# Nanobody mutations against a DUF4288 protein

The target, a DUF4288 domain-containing protein from Rhodospirillales (possibly one domain of it): MTEFEVAVYNADVRACVADQRRHRDLSDDWADIHYIEIEADSEAQALDKAQRRYPDRRGYVIEAVTEVRAD

The starting binder, a nanobody: QVQLQESGGGLVQAGGSLRLSCAASGRDPSINAMGWFRQAPGKEREFVAAIFRKSGRTYDADSVKGRFAISRDNAKNTVYLQMNSLKPEDTAVYYCAALPYISKGSGSSENAYWGQGTQVTVSS

This is the structural model for those sequences.
Amino acid sequence: MTEFEVAVYNADVRACVADQRRHRDLSDDWADIHYIEIEADSEAQALDKAQRRYPDRRGYVIEAVTEVRAD
Amino acid sequence: QVQLQESGGGLVQAGGSLRLSCAASGRDPSINAMGWFRQAPGKEREFVAAIFRKSGRTYDADSVKGRFAISRDNAKNTVYLQMNSLKPEDTAVYYCAALPYISKGSGSSENAYWGQGTQVTVSS
Repeated sequence: MTEFEVAVYNADVRACVADQRRHRDLSDDWADIHYIEIEADSEAQALDKAQRRYPDRRGYVIEAVTEVRAD
Repeated sequence: QVQLQESGGGLVQAGGSLRLSCAASGRDPSINAMGWFRQAPGKEREFVAAIFRKSGRTYDADSVKGRFAISRDNAKNTVYLQMNSLKPEDTAVYYCAALPYISKGSGSSENAYWGQGTQVTVSS
């Protein structure tokens, strides 16, 4: 398995912050990119794992998935 | 449960260097990164630098880029912040954090563990 960097934010939170409102469930910091590291066998598997954790129906936007060389 | 112990803070002249250390103990499977934040008097806490434990990929704030470097020693479960070319505006309490994710735009992190902080004072 390989490590993948996933860049994710929440578009609903970003809209709330722009309107000076609080999102019902999430803190304001989700308007900014969050980097998550996911172990997977492929980029497609990493994206699938990321989408299950951060689903678009809940406002999450996966902006990038990038393979990371293990240290 | 993760416990964090910072060390290495102190008083240093502008242009000088310091190295902060943060030893972690305990375990939490949701924690994949470690990082440093700082808070100056009258200001909000801000992100400084972070490193993913497995890949060693690093992230740093624009204000410290090229001057500060985060590194790790996984055998000792410890991260370091090498601070070079220090300026008076770097004066702050520096906090070590154990993080489930890395976000450069925020001085806080949900579900993070925090150290007690170590004072860094840069005199002119």

The site centers on target strand residues H34 to E39, flanked by E3 and E5 on one side and S27 to I33 on the other. It is rich in acidic side chains, and the binder meets it with its CDR2 and CDR3 loops. Numbering is sequential along each chain, not an antibody scheme.

All structures and outcomes here are computed, not measured. Each variant is built from the best design so far and compared with it.

## F to Y at position 52, R to T at position 57

In CDR2, binder F52 rests on target Y35, I36 and E37, while binder R57 touches target V68 and forms a salt bridge with E5. What happens when both change?

Result: Predicted affinity falls, and the model cannot place the binder reliably. The added hydroxyl may crowd the strand, or the lost charge pair may matter. The starting design stays.

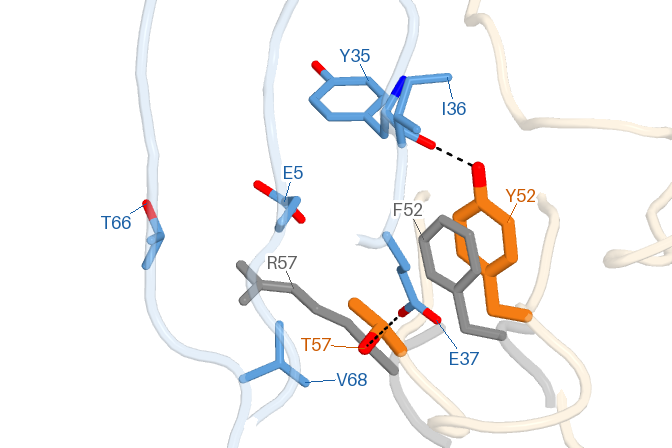
F to Y at position 52 and R to T at position 57 near target E5, Y35, I36 and E37, with old side chains gray, new ones orange and target residues blue. Throughout, dashed lines are the polar contacts of just the one model drawn; the discussion ignores those that don't recur across predictions.

## F to P at position 52

How does proline compare with binder F52, whose ring spans target Y35, I36 and E37?

Result: It comes out behind in the prediction and is dropped. Proline reaches only E37. Binder K54 gains bonds to target E3 and D71, but these apparently cannot replace the ring's broad cover.

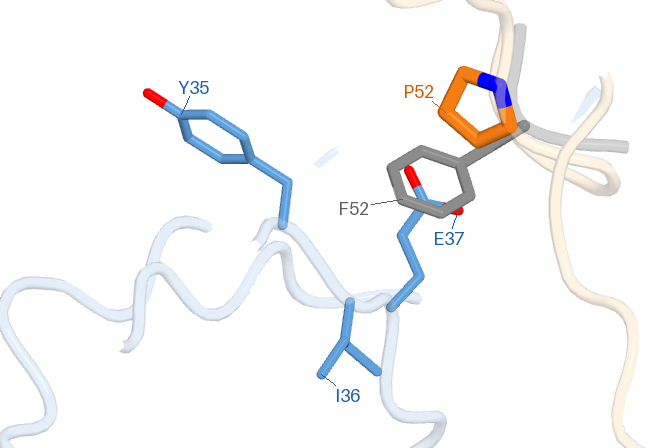
F to P at position 52, beside target Y35, I36 and E37.

## G to A at position 105, S to R at position 106

In CDR3, binder G105 grazes target D32, and binder S106 grazes target D29. What do larger side chains do here?

Result: Predicted affinity rises, and both mutations are kept. A105 settles against target D32. R106 lies along target D28, D29 and D32, with a hydrogen bond to the D28 backbone and a salt bridge to D32. Positive charge plausibly suits this acidic patch, though either mutation could contribute.

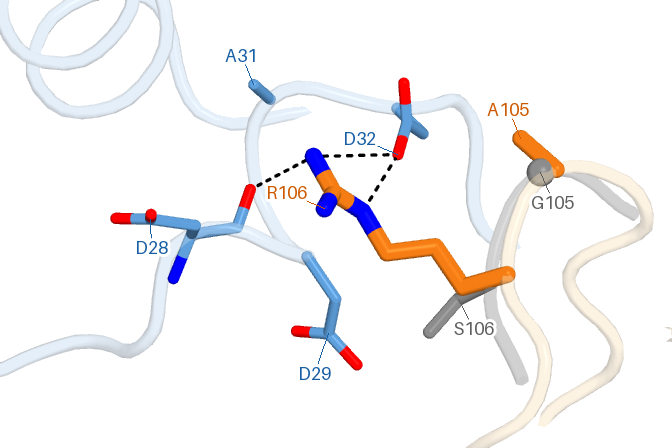
G to A at position 105 and S to R at position 106, near target D28, D29 and D32.

## Y to T at position 101, E to S at position 110

Binder Y101 leans on target H34 and I36. Binder E110 hydrogen-bonds to target S27 and, in the starting model, sits near the like-charged D29. How do two small polar residues fare?

Result: Computed binding goes up, and both carry forward. T101 retains both contacts and adds a hydrogen bond to target H34, while S110 bonds to target S27 and D29. The new bonds and relief of charge repulsion may each help.

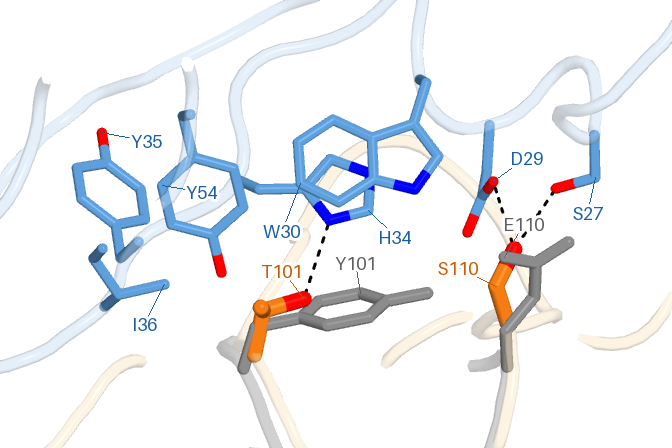
Y to T at position 101 and E to S at position 110, near target S27, D29, H34 and I36.

## R to F at position 57, T to S at position 101

Binder R57 pairs with target E5 and touches V68; binder T101 holds target H34 and I36. What follows from replacing both?

Result: Predicted affinity falls sharply, and neither is kept. The binder docks differently, with F57 against target R14 and S101 just brushing D29. Weakening two separate anchors may have released the original pose.

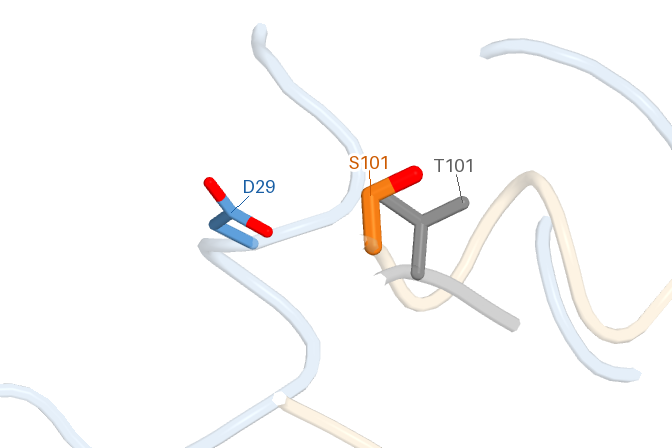
T to S at position 101, shown with target D29.

## T to Y at position 101

Binder T101 hydrogen-bonds to target H34 and touches I36. What if the original tyrosine returns?

Result: The predicted effect is negative, so threonine stays. Y101 bonds to target D29 and still touches H34, but loses the H34 hydrogen bond and the I36 contact. Binder S103 also loses its contact with H34. This reversal shows that threonine helps in its own right, probably through its compact fit.

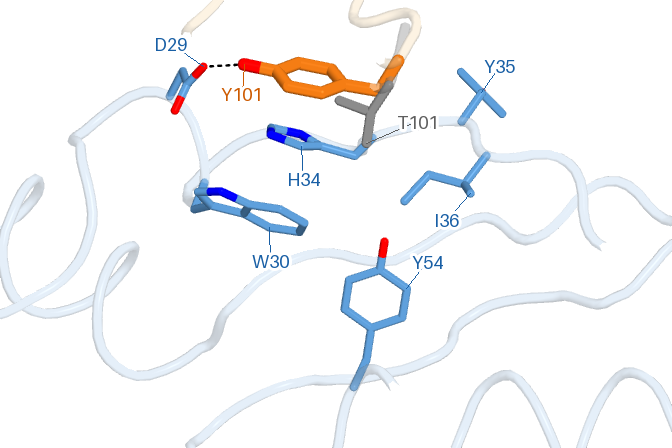
T to Y at position 101, near target D29, H34 and I36.

## T to S at position 101, S to N at position 109

Binder T101 contacts target H34 and I36, while binder S109 only skims target D29. Do these conservative mutations matter?

Result: Predicted affinity is lower, and both are dropped. S101 keeps the H34 hydrogen bond but no longer reaches I36. N109 remains marginal, and binder S55 picks up target E3. Threonine's missing methyl group is a plausible cause, though it is not tested alone.

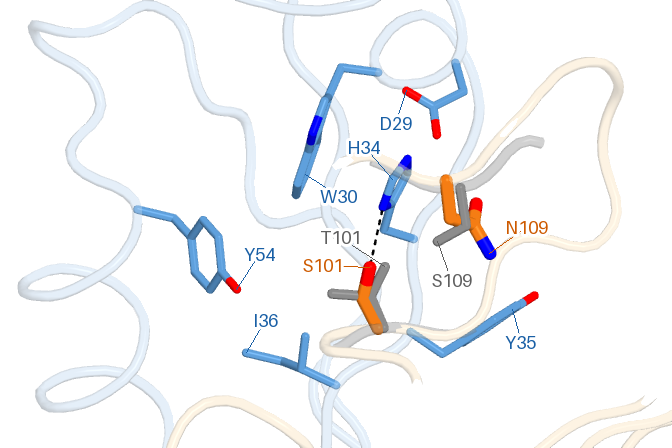
T to S at position 101 and S to N at position 109, near target D29, H34 and I36.

## S to Y at position 110

Binder S110 hydrogen-bonds to target S27 and D29. How does tyrosine do in its place?

Result: Computed binding goes down, so serine stays. Y110 loses those bonds and barely reaches target W30, while binder R106 loses packing against target D28. Tyrosine may be too long for this spot.

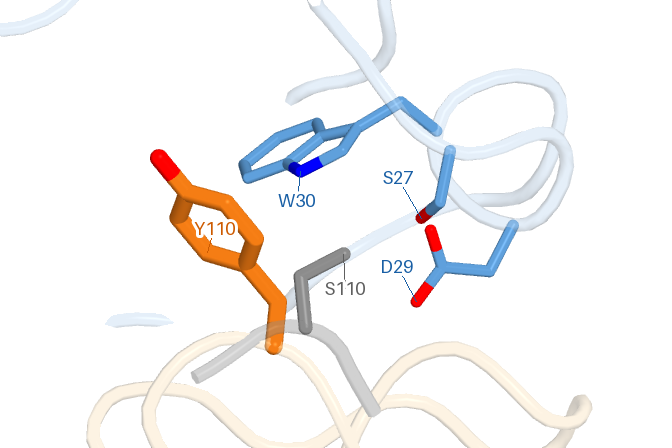
S to Y at position 110, near target S27, D29 and W30.

## R to D at position 106

Binder R106 lies along target D28, D29 and D32. What does reversing its charge do?

Result: The variant comes out behind in the prediction, and arginine remains. D106 makes no lasting contact with the target. It is too short to reach as arginine does, and the target's aspartates probably repel it.

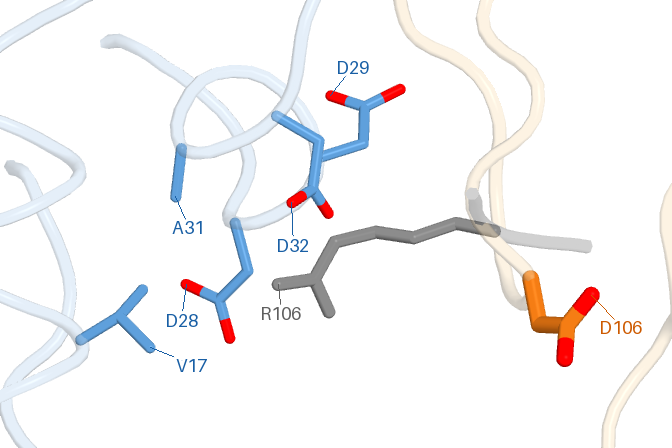
R to D at position 106, near target D28, D29 and D32.

## K to Y at position 54, T to F at position 101

Binder K54 touches target E3 and forms a salt bridge with E39; binder T101 bonds to target H34 and touches I36. How do two aromatic rings compare?

Result: Predicted affinity is far lower, and the pair is discarded. In a changed pose, Y54 of the binder meets target R14, A31 and D32, while F101 rests on target Y35. Losing a charge pair and a hydrogen bond together may explain the shift.

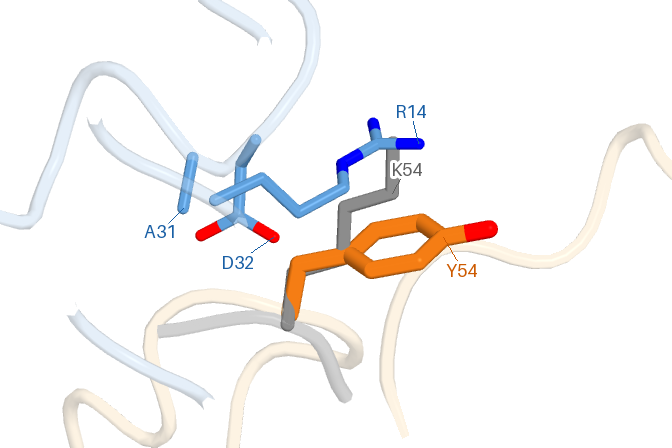
K to Y at position 54, shown with target R14, A31 and D32.

## S to M at position 103

Binder S103 hydrogen-bonds to the backbone of target I33 and touches H34. What does a long nonpolar side chain do here?

Result: Predicted affinity falls, so serine stays. M103 touches target D29 and H34, but has no hydroxyl for the backbone bond. Binder K104 gains target Y35, and binder R106 loses packing on D28. The extra surface seems a poor trade for that bond.

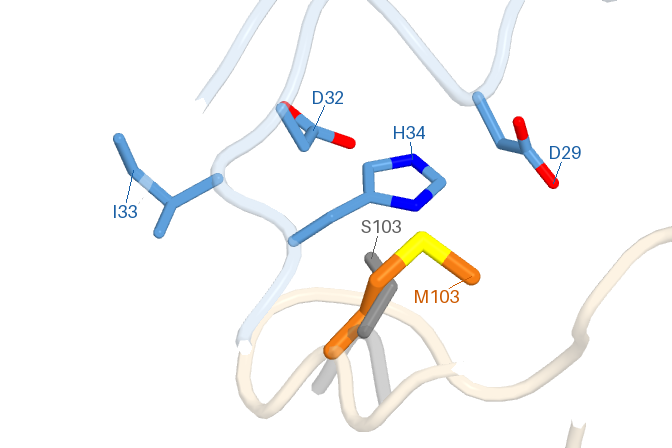
S to M at position 103, near target D29, I33 and H34.

## Y to K at position 59

Binder Y59 hydrogen-bonds to target E5 and lies against E5 and Y35. How does lysine compare?

Result: Predicted affinity is essentially unchanged, and tyrosine is retained. K59 forms a salt bridge with target E5 and still touches Y35, but binder K54 loses target E3 and E39. The gain and losses may cancel.

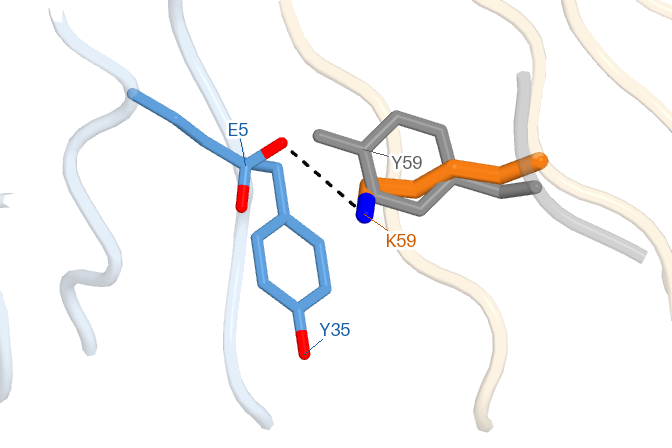
Y to K at position 59, beside target E5 and Y35.

## S to R at position 109

Binder S109 hardly reaches target D29. What difference does arginine make?

Result: The predicted effect is positive, and R109 joins the best design so far. It lies against target D29 and forms a salt bridge, while binder A105 also gains D29. Binder R106 lets go of target D28, and binder K54 of target E3. The new charge pair probably outweighs those losses.

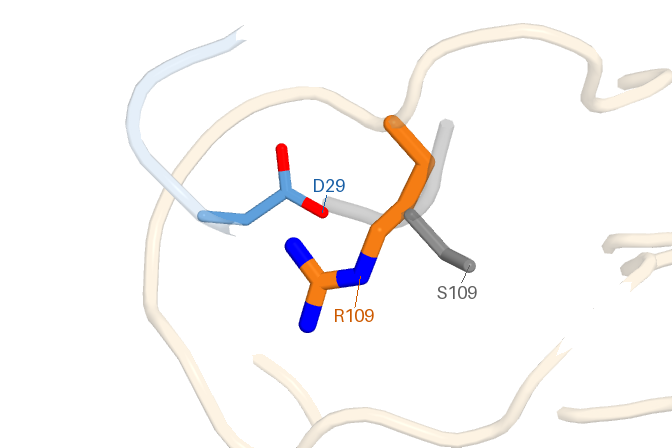
S to R at position 109, beside target D29.

## S to H at position 110

Binder S110 now hydrogen-bonds only to target S27. What happens with histidine?

Result: The variant comes out ahead in the prediction and is kept. H110 rests against target S27 without the hydrogen bond. Its smaller ring may fit where tyrosine's does not, but the contacts do not clearly explain the gain.

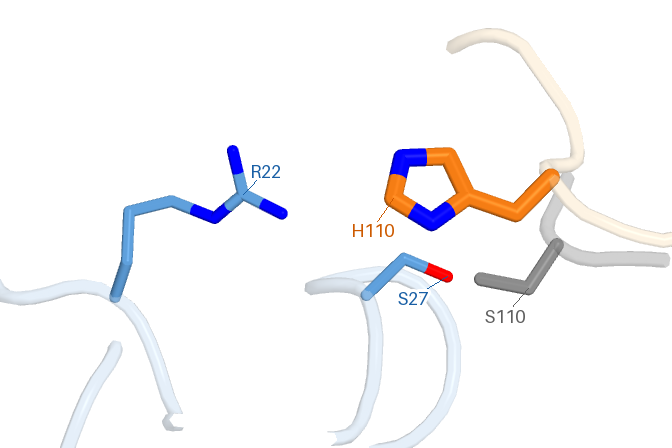
S to H at position 110, near target R22 and S27.

## F to R at position 52, I to V at position 102

Binder F52 covers target Y35 to E37, and binder I102 makes a backbone-to-backbone hydrogen bond with target Y35. How does changing both play out?

Result: Computed binding goes down steeply, with no dependable pose, and both are dropped. Valine retains the backbone groups, so losing the flat ring is the likelier cause, although the mutations are not separated.

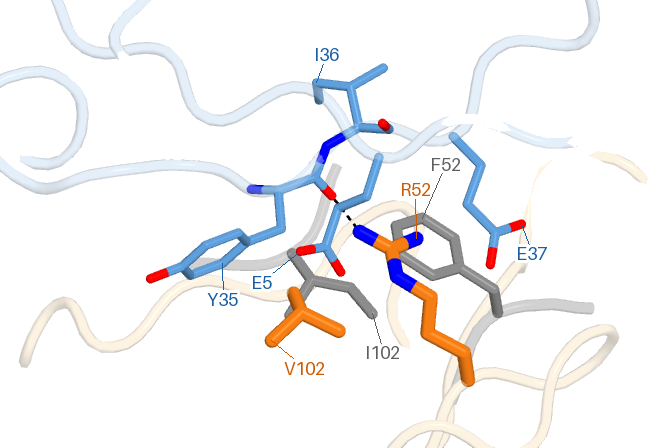
F to R at position 52 and I to V at position 102, near target Y35, I36 and E37.

## Y to N at position 59, I to W at position 102

Binder Y59 contacts target E5 and Y35, and binder I102 pairs with the Y35 backbone. What if one shrinks while the other grows?

Result: The predicted effect is strongly negative, and neither carries forward. The model finds no trustworthy placement. Asparagine may fall short of E5, or tryptophan's bulk may disturb the backbone pairing.

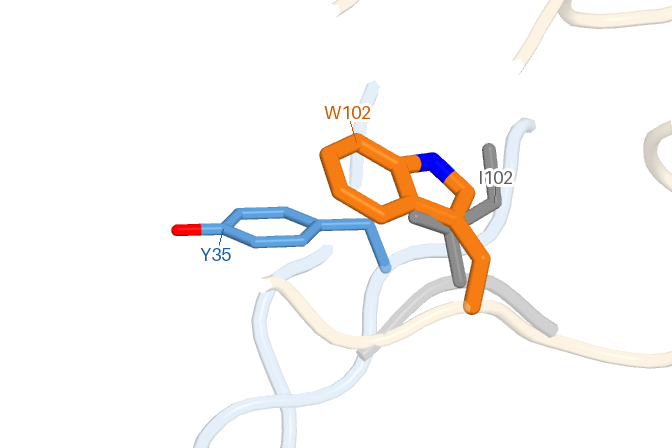
I to W at position 102, beside target Y35.

## Y to M at position 59, R to Y at position 109

Binder Y59 bonds to target E5 and touches Y35; binder R109 lies against target D29. How do methionine and tyrosine fare?

Result: The variant comes out far behind in the prediction and is set aside. M59 keeps only target Y35, and Y109 has no stable contact. Binder R57 gains a salt bridge to target E37, but binder S103 loses its bond to I33. Leaving both E5 and D29 with fewer partners is a likely cost.

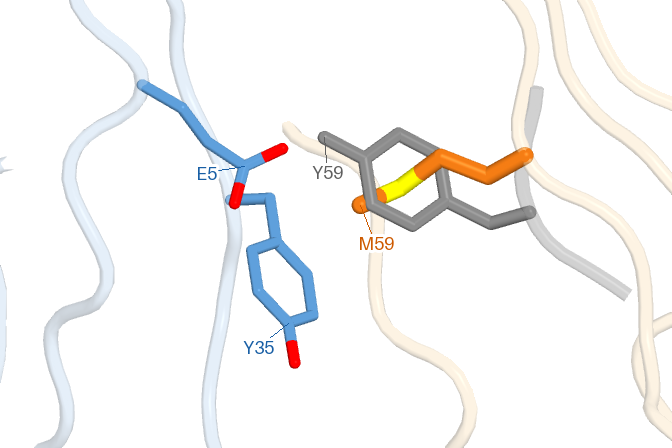
Y to M at position 59, beside target E5 and Y35.

## S to L at position 103

Binder S103 bonds to the target I33 backbone and touches H34. What does a branched nonpolar residue do?

Result: Predicted affinity falls a long way, and serine remains. L103 touches target D29, D32 and H34 but loses the backbone bond, and binder A105 and R109 both come off D29. As with methionine, nonpolar bulk appears to unsettle neighboring contacts.

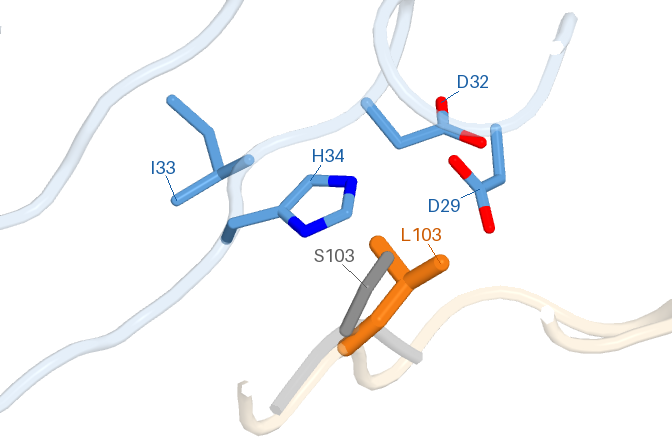
S to L at position 103, near target D29, D32, I33 and H34.

## The final design

The best design overall: QVQLQESGGGLVQAGGSLRLSCAASGRDPSINAMGWFRQAPGKEREFVAAIFRKSGRTYDADSVKGRFAISRDNAKNTVYLQMNSLKPEDTAVYYCAALPTISKARGSRHNAYWGQGTQVTVSS

Its predicted affinity is far higher than the starting design's, and its interface is modelled with confidence. All five changes lie in CDR3: T101, A105, R106, R109 and H110.

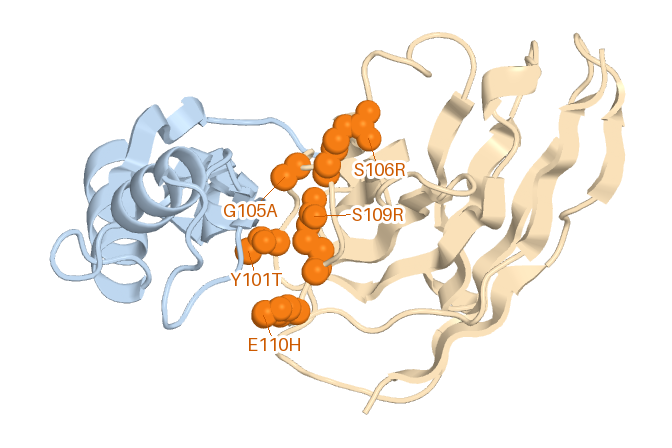
The whole final complex, with the target pale blue, the binder pale orange and side chains that differ from the start as orange spheres.

## What this target wants from a binder

Along the target strand from Y35 to E37, the predictions favor phenylalanine at binder position 52 and the backbone pairing of binder I102. Around it, they favor keeping binder K54, S55, R57 and Y59 as charged or hydrogen-bonding partners for target E3, E5, E37 and E39. Lysine does about as well at position 59. Much of the CDR2 evidence comes from paired mutations, so individual roles are less certain.

Near target I33, H34 and I36, the predictions favor small hydroxyl-bearing side chains: threonine at binder position 101 and serine at 103. Facing target D29 and D32, they favor arginine at 109 and alanine at 105 with arginine at 106, although R106 is not among the final model's contacts. At position 110 they favor histidine, against target S27.

They disfavor negative charge facing the target's aspartates, aromatic rings at binder position 101, nonpolar bulk at 103, tyrosine at 110, and giving up F52 or the CDR2 salt bridges.